# Nanobody design against a plasmid stabilization system protein

Target, a plasmid stabilization system protein from Eubacterium: MKSYEVIVTDAARKDIERIWRYITTELFEPDAAKTFKKRLMSEILKLGQMPARHSIYRKEPWAARGIRFFKTGHFLTFFIILESEQQVYVLRTVYEKRNLEDIWN

Starting nanobody, numbered sequentially along its chain: QVQLVESGGGLVQAGGSLTLSCVASGRTSSVKTYGWFRQAPGKEREFVAAIRWSDGSTNYADSVKGRFTISRDDAKNTVYLQMNSLKPEETAVYYCAAGGDNHLTRVSLVYEYWGQGTQVTVSS

Here is the predicted structure of the unmutated complex.
Amino acid sequence: MKSYEVIVTDAARKDIERIWRYITTELFEPDAAKTFKKRLMSEILKLGQMPARHSIYRKEPWAARGIRFFKTGHFLTFFIILESEQQVYVLRTVYEKRNLEDIWN
Amino acid sequence: QVQLVESGGGLVQAGGSLTLSCVASGRTSSVKTYGWFRQAPGKEREFVAAIRWSDGSTNYADSVKGRFTISRDDAKNTVYLQMNSLKPEETAVYYCAAGGDNHLTRVSLVYEYWGQGTQVTVSS
Repeated sequence: MKSYEVIVTDAARKDIERIWRYITTELFEPDAAKTFKKRLMSEILKLGQMPARHSIYRKEPWAARGIRFFKTGHFLTFFIILESEQQVYVLRTVYEKRNLEDIWN
Repeated sequence: QVQLVESGGGLVQAGGSLTLSCVASGRTSSVKTYGWFRQAPGKEREFVAAIRWSDGSTNYADSVKGRFTISRDDAKNTVYLQMNSLKPEETAVYYCAAGGDNHLTRVSLVYEYWGQGTQVTVSS
């Protein structure tokens, strides 16, 4: 049974904070923001078990790099699995319609 | 915000040595980790080494352990890569990378800032 260390990068943490602030201060939905954050953090913690259950992102070059994702509401969370280190790096959480080329080169 | 400029690349014979430098400027106080990556023609960019600025902890790719040393000079905002016993297959463009994440990771997407690269050519 493989257990993975889940590592949330600074970029992902900042993304999550930005989304939380957006929902609370721009949409005026503090209960929705709390629900979103609770659900997202639960999904991130679950990456410690069987992280490969989530699909590889279908666009190149990210597919070839093994970038995987899951959806929470209207947001996608991108992560990568380092099998030899038994680590999962949570890279970014972004709006589902955002162009990844604007985030990564 | 953060600019990285590599130097020190060049032509060297197999078995030889070379030191690369990476000078950081701009908002370097937000940077926690520096790394070196390399990319040979037709190959993917690969991790070489990383250093944590705060405590000097290091991580190396297995292929370079014992031959390469990453180090830093806090006063100059400079990161070095000392490369000894160079092999022809280490011919590549070497890139300096930096990021605000504290992990010494080989995942290139974690590093936010990148230099333009410096060519290292190892002749047999």

Nothing here is measured: all structures and effects on binding are computed predictions.

## H103F/R106P/V110M

In the binder's CDR3 loop, H103 rests against target I7 and Y89, R106 forms a salt bridge with target E85, and V110 touches target T9 and Y89. Changing all three is predicted to be very harmful to binding. The mutant cannot be placed reliably on the target, so the cause is unclear.

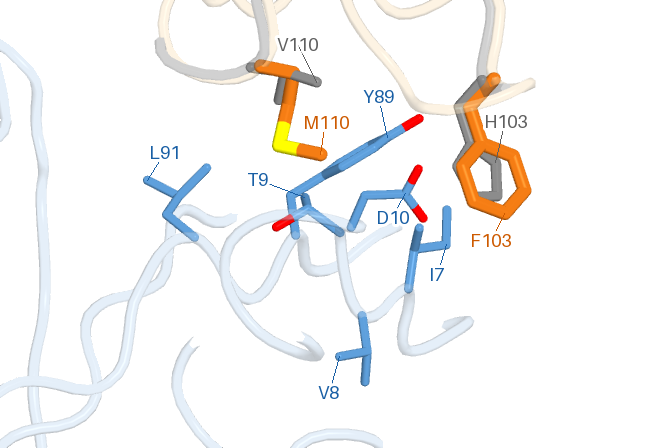
H103F and V110M overlaid on the earlier pose near target I7, T9 and Y89, with old side chains gray, new ones orange and target residues blue. Each close-up shows one of several predicted models, with close polar atoms joined by dashes; some don't hold up in repeat predictions, and the text doesn't count them.

## D101R

Binder D101 touches target T9 and hydrogen-bonds to the backbone of target D10. Here D101R lowers predicted binding. No dependable pose emerges, but a long, positive arginine probably cannot reproduce the short aspartate's backbone bond.

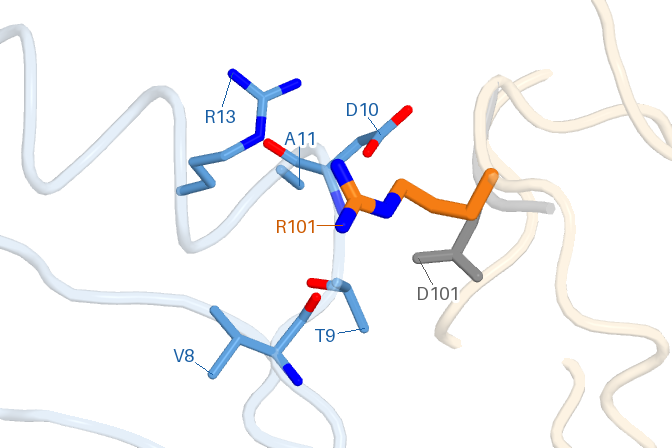
D101R overlaid on the earlier pose beside target T9, D10 and R13.

## R106Y/V107P/L109F

Binder R106 pairs with target E85, while V107 meets target I80 and L82, and L109 meets target I67, L91 and W104. Introduced into the running best, still the starting design, these changes produce a large loss in predicted binding. The new contacts are uncertain; the missing charge or a proline-distorted loop could be responsible.

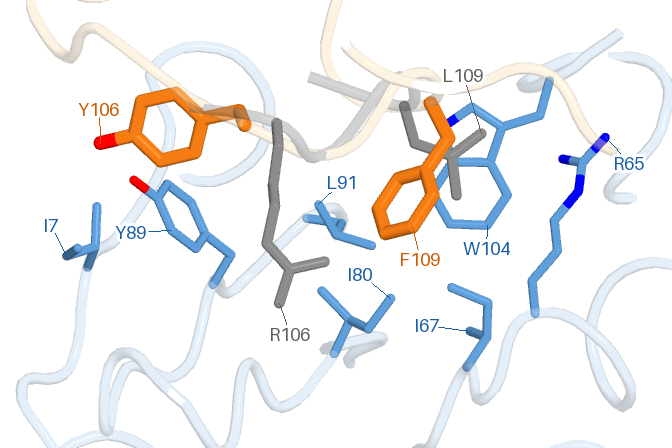
L109F and R106Y superimposed on the earlier pose, with target I67, Y89, L91 and W104.

## G100T

Binder G100 only grazes target D10. When G100T is introduced, predicted binding improves, and this mutant becomes the running best.

T100 hydrogen-bonds to target D10, the likely source of the gain, since threonine offers a hydroxyl that glycine lacks. Elsewhere, binder L109 gains contact with target R65, and binder V110 leaves target T9.

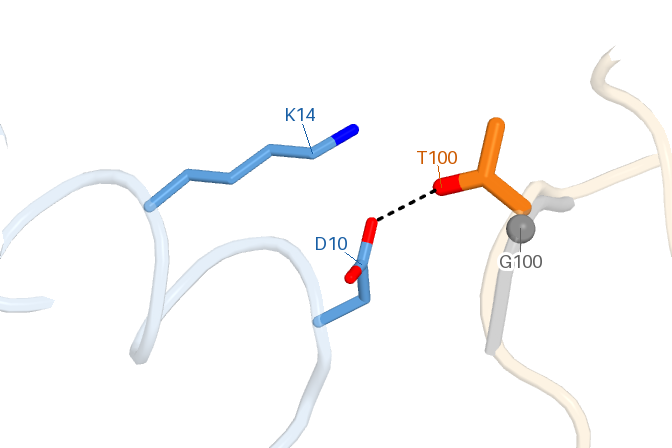
G100T beside target D10 and K14.

## T100V/D101F/T105S

Binder T100 and D101 both hydrogen-bond to target D10, and T105 lies against target Y89. The model reports severely impaired binding for this mutant. Its placement is unresolved, but valine and phenylalanine side chains cannot hydrogen-bond, which may loosen the hold on target D10.

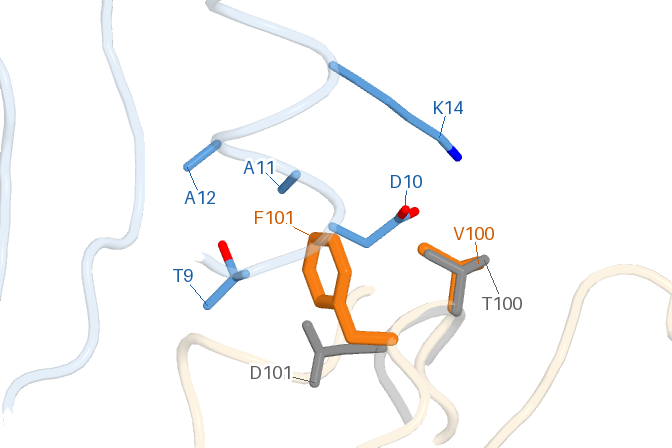
D101F and T100V overlaid on the earlier pose near target T9, D10 and A11.

## T100S/D101I/L109F

This mutant alters the same two partners of target D10, plus binder L109, which touches target R65, I67 and W104. The combination is predicted to be very harmful and yields no trustworthy pose. Serine keeps a hydroxyl, so losing the aspartate is a plausible cause, in line with D101R.

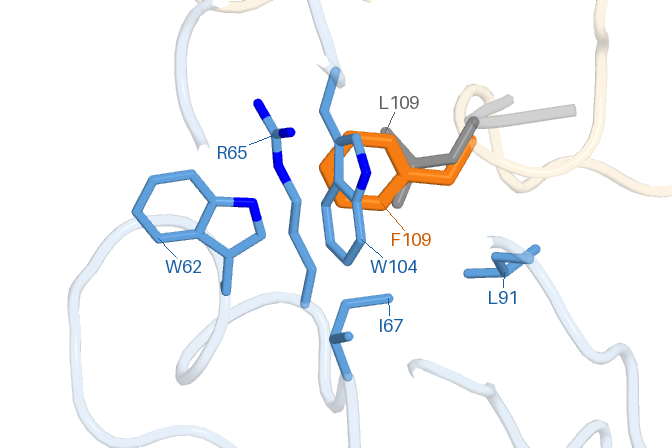
L109F among target W62, R65, I67, L91 and W104.

## T100N/R106T/V107M

Binder T100 bonds to target D10, R106 reaches target L82 and E85, and V107 sits against target I80, L82 and Y89. Here the three changes sharply lower predicted binding. Without a reliable structure, the loss of the salt bridge and crowding by the longer methionine are only candidate explanations.

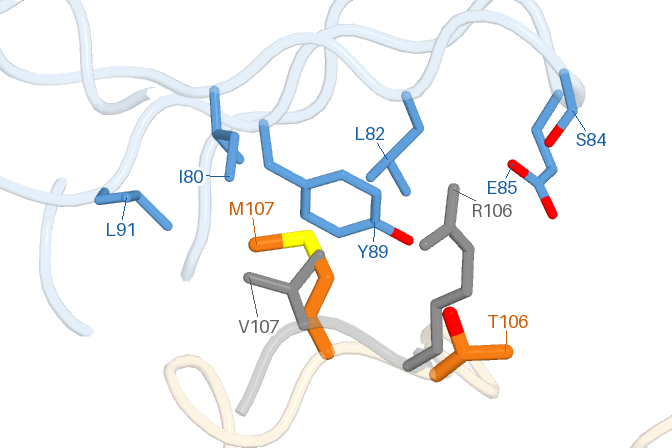
V107M and R106T near target I80, L82, E85 and Y89.

## H103R/R106K/L109F/E112Q

Binder H103 touches target I7 and Y89, R106 target L82 and E85, and L109 target R65, I67 and W104; E112 has no lasting partner. Introduced together, the changes produce a large gain in predicted binding, and all four join T100 in the running best.

Binder F109 spreads across target W62, R65, I67, I80, L91 and W104, and makes a backbone hydrogen bond to that W104. K106 preserves the salt bridge to target E85. R103 still touches target I7 but lies near the like-charged target R13, and Q112 just brushes target A11. Binder V110 gains contact with target Y89, while V107 loses target I80.

The aromatic ring plausibly fills this mostly hydrophobic patch better than leucine. However, L109F is not isolated here, and it appears in two earlier mutants that fare badly, so any benefit depends on the accompanying changes.

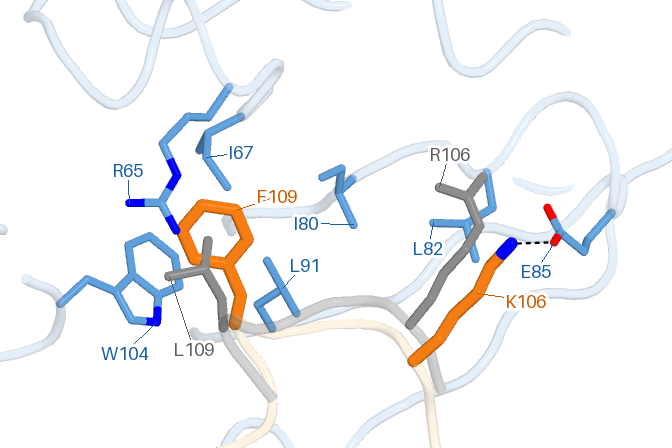
L109F and R106K with target I67, I80, E85, L91 and W104.

## F109R

Binder F109 occupies the patch around target W62, I67 and W104. When F109R is introduced, predicted binding is greatly weakened, and the model settles on no clear pose. A positive charge probably suits neither the hydrophobic surface nor the neighbouring target R65.

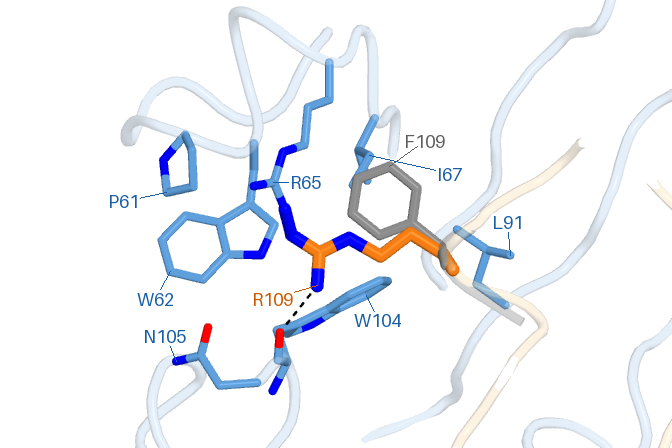
F109R among target W62, R65, I67 and W104.

## L104P

Binder L104 makes no persistent contact with the target. The model reports essentially unaltered binding for L104P, and the running best stands. Proline also lacks a steady partner, which may explain the tolerance. Binder R103 gains a salt bridge to target E5, while F109 loses touch with target I80.

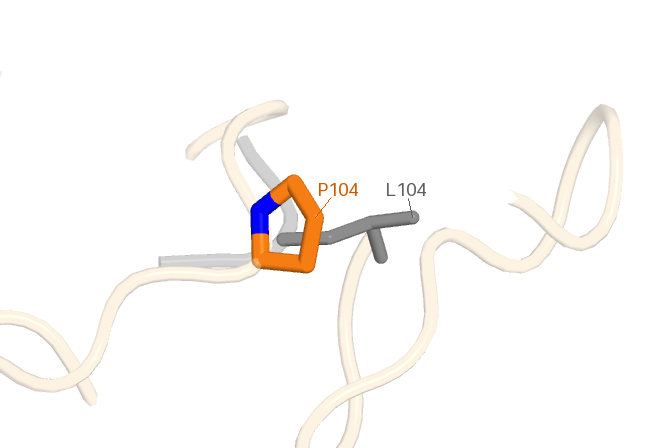
L104P, with no target residue near enough to draw.

## D101I/T105F/V107R/F109L

Binder D101 hydrogen-bonds to the target D10 backbone and T105 to target Y89. V107 touches target L82 and Y89, and F109 covers the patch at target W104. Replacing all four is predicted to be very harmful. The geometry is uncertain, but removing polar partners, shrinking residue 109 and bringing a charge to a hydrophobic surface could each contribute.

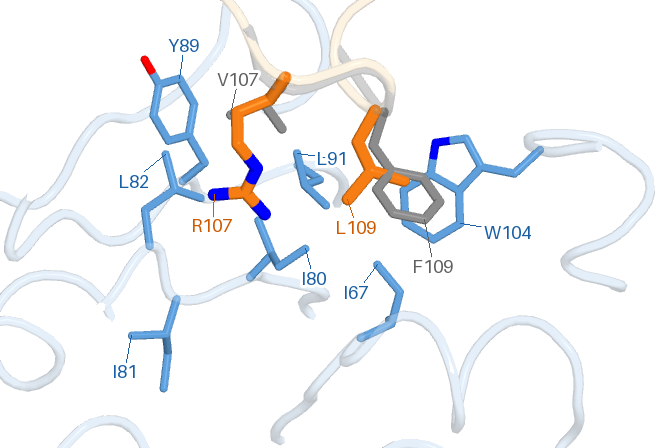
F109L and V107R superimposed on the earlier pose near target I80, L82, Y89 and W104.

## T100N/R103H/F109L

Binder T100 bonds to target D10, R103 touches target I7, and F109 fills the hydrophobic patch. Here the changes lower predicted binding by a wide margin.

N100 merely skims target D10 and K14, and L109 retains only target R65, I67 and W104. H103 regains target Y89 as binder V110 loses it. The lost hydrogen bonds and thinner coverage of the patch are likely causes.

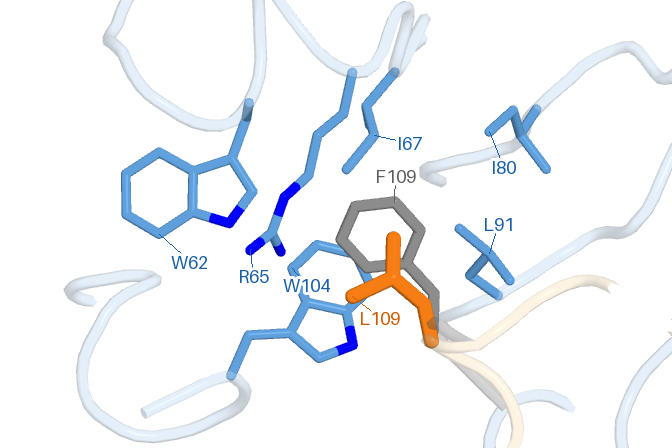
F109L with target W62, R65, I67, I80, L91 and W104.

## T100I/D101R/V110I

Binder T100 and D101 hold target D10, and V110 leans on target Y89. Introduced into the running best, these changes produce a large predicted loss. No contacts can be assigned confidently, though D101R is unfavourable alone in the starting design, and isoleucine at 100 has no hydroxyl.

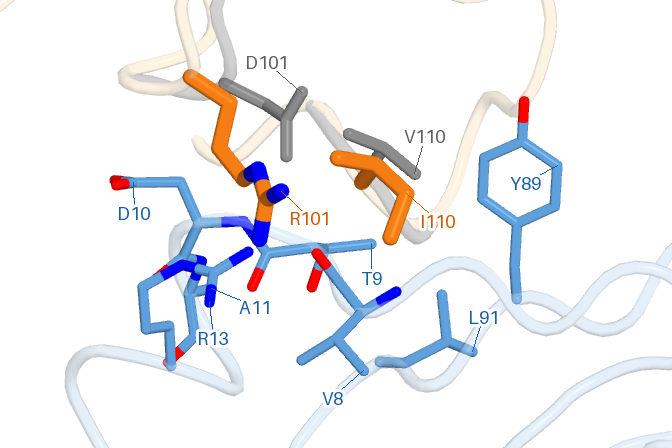
D101R and V110I overlaid on the earlier pose near target T9, D10, R13 and Y89.

## G99S

Binder G99 has no stable partner on the target. When G99S is introduced, predicted binding is left essentially unchanged, and the running best stays. Serine makes no lasting contact either, consistent with a position outside the interface.

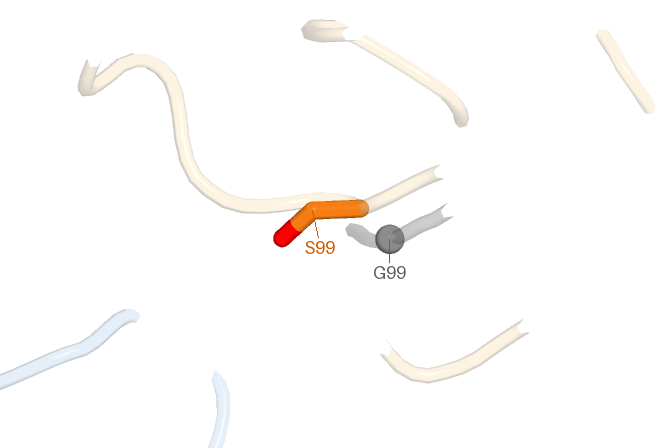
G99S, with no target residue within drawing distance.

## T100Y/F109I/V110E

Binder T100 bonds to target D10, F109 spans the patch at target W104, and V110 touches target Y89. The model reports strongly impaired binding, with no dependable pose. Tyrosine may be too bulky, isoleucine may cover too little, and glutamate may be too polar for its site.

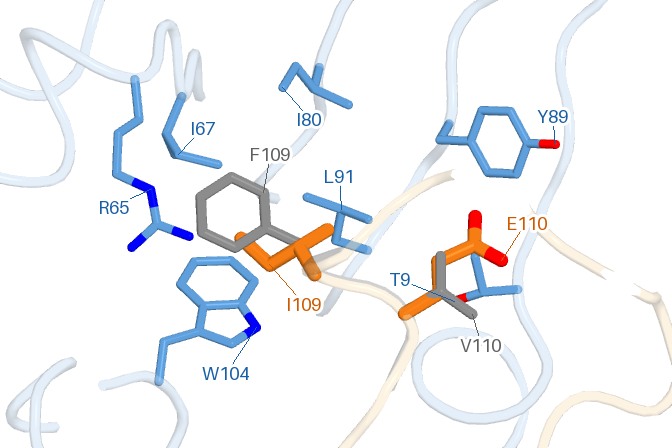
F109I and V110E superimposed on the earlier pose with target I67, Y89, L91 and W104.

## V31T/G99S/L104P

Binder V31, in CDR1, and G99 and L104, in CDR3, all lack steady target contacts. Changing them together is predicted to be beneficial, and this mutant becomes the running best.

The new residues also lack steady partners, so their contacts do not explain the gain. G99S and L104P are each neutral alone, which leaves either V31T or a combined effect, perhaps on loop shape.

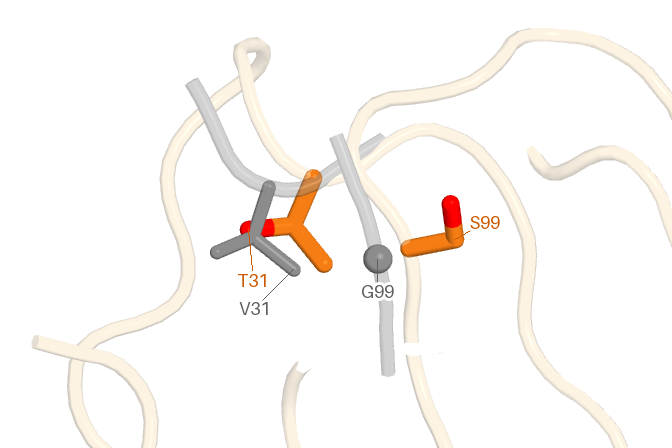
V31T and G99S, with no target residue close enough to show.

## T100V/T105S/F109L/Q112E

Binder T100 and T105 hydrogen-bond to target D10 and Y89 respectively, F109 fills the hydrophobic patch, and Q112 grazes target A11. Here the changes greatly lower predicted binding and are not kept.

V100 touches target A11 instead of bonding to target D10, S105 scarcely reaches target Y89, and L109 gives up target W62 and I80. E112 still grazes target A11. Binder D101 loses its packing against target D10 and sits near its like charge, while K106 leaves target L82. Several of these losses probably add up.

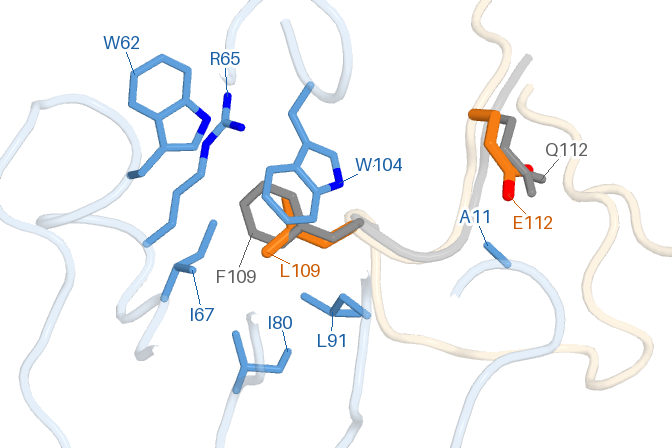
F109L and Q112E with target A11, W62, I80 and W104.

## The overall best design

The best design carries V31T/G99S/G100T/H103R/L104P/R106K/L109F/E112Q and is predicted to bind far better than the start, through a confidently modelled interface.

Its sequence is: QVQLVESGGGLVQAGGSLTLSCVASGRTSSTKTYGWFRQAPGKEREFVAAIRWSDGSTNYADSVKGRFTISRDDAKNTVYLQMNSLKPEETAVYYCAASTDNRPTKVSFVYQYWGQGTQVTVSS

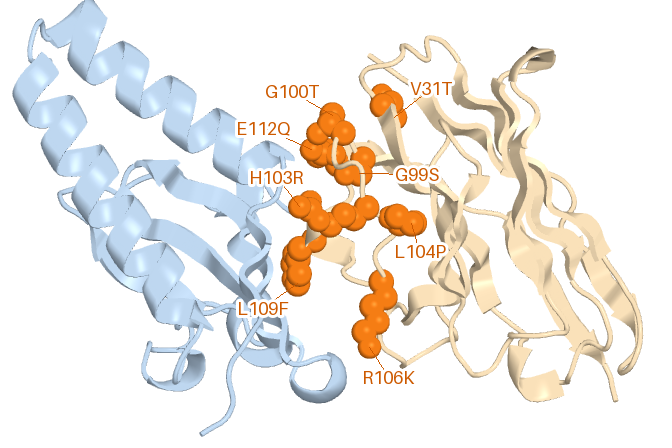
The final complex, with the target pale blue, the binder pale orange and side chains that differ from the start as orange spheres.

## What this target wants from a binder

The predictions favor a CDR3 that combines hydrophobic coverage with well-placed polar groups. At binder position 109 they favor phenylalanine, spanning target W62, R65, I67, I80, L91 and W104. Against target D10 they favor short hydrogen-bonding side chains, threonine at 100 and aspartate at 101. Single changes support the importance of all three positions.

Support elsewhere comes only from combined changes and is less certain. The favored binder has T105 bonding to target Y89, a positive residue at 106 facing target E85, compact valines at 107 and 110 on the surface formed by target L82 and Y89, and R103 against target I7. Binder positions 31, 99 and 104 make no steady contact and tolerate the changes tried.

The predictions argue against arginine at 101 or 109. More tentatively, they disfavor replacing T100, shrinking F109, removing the charge at 106, and putting proline at 106 or 107 or larger or charged side chains at 107 or 110.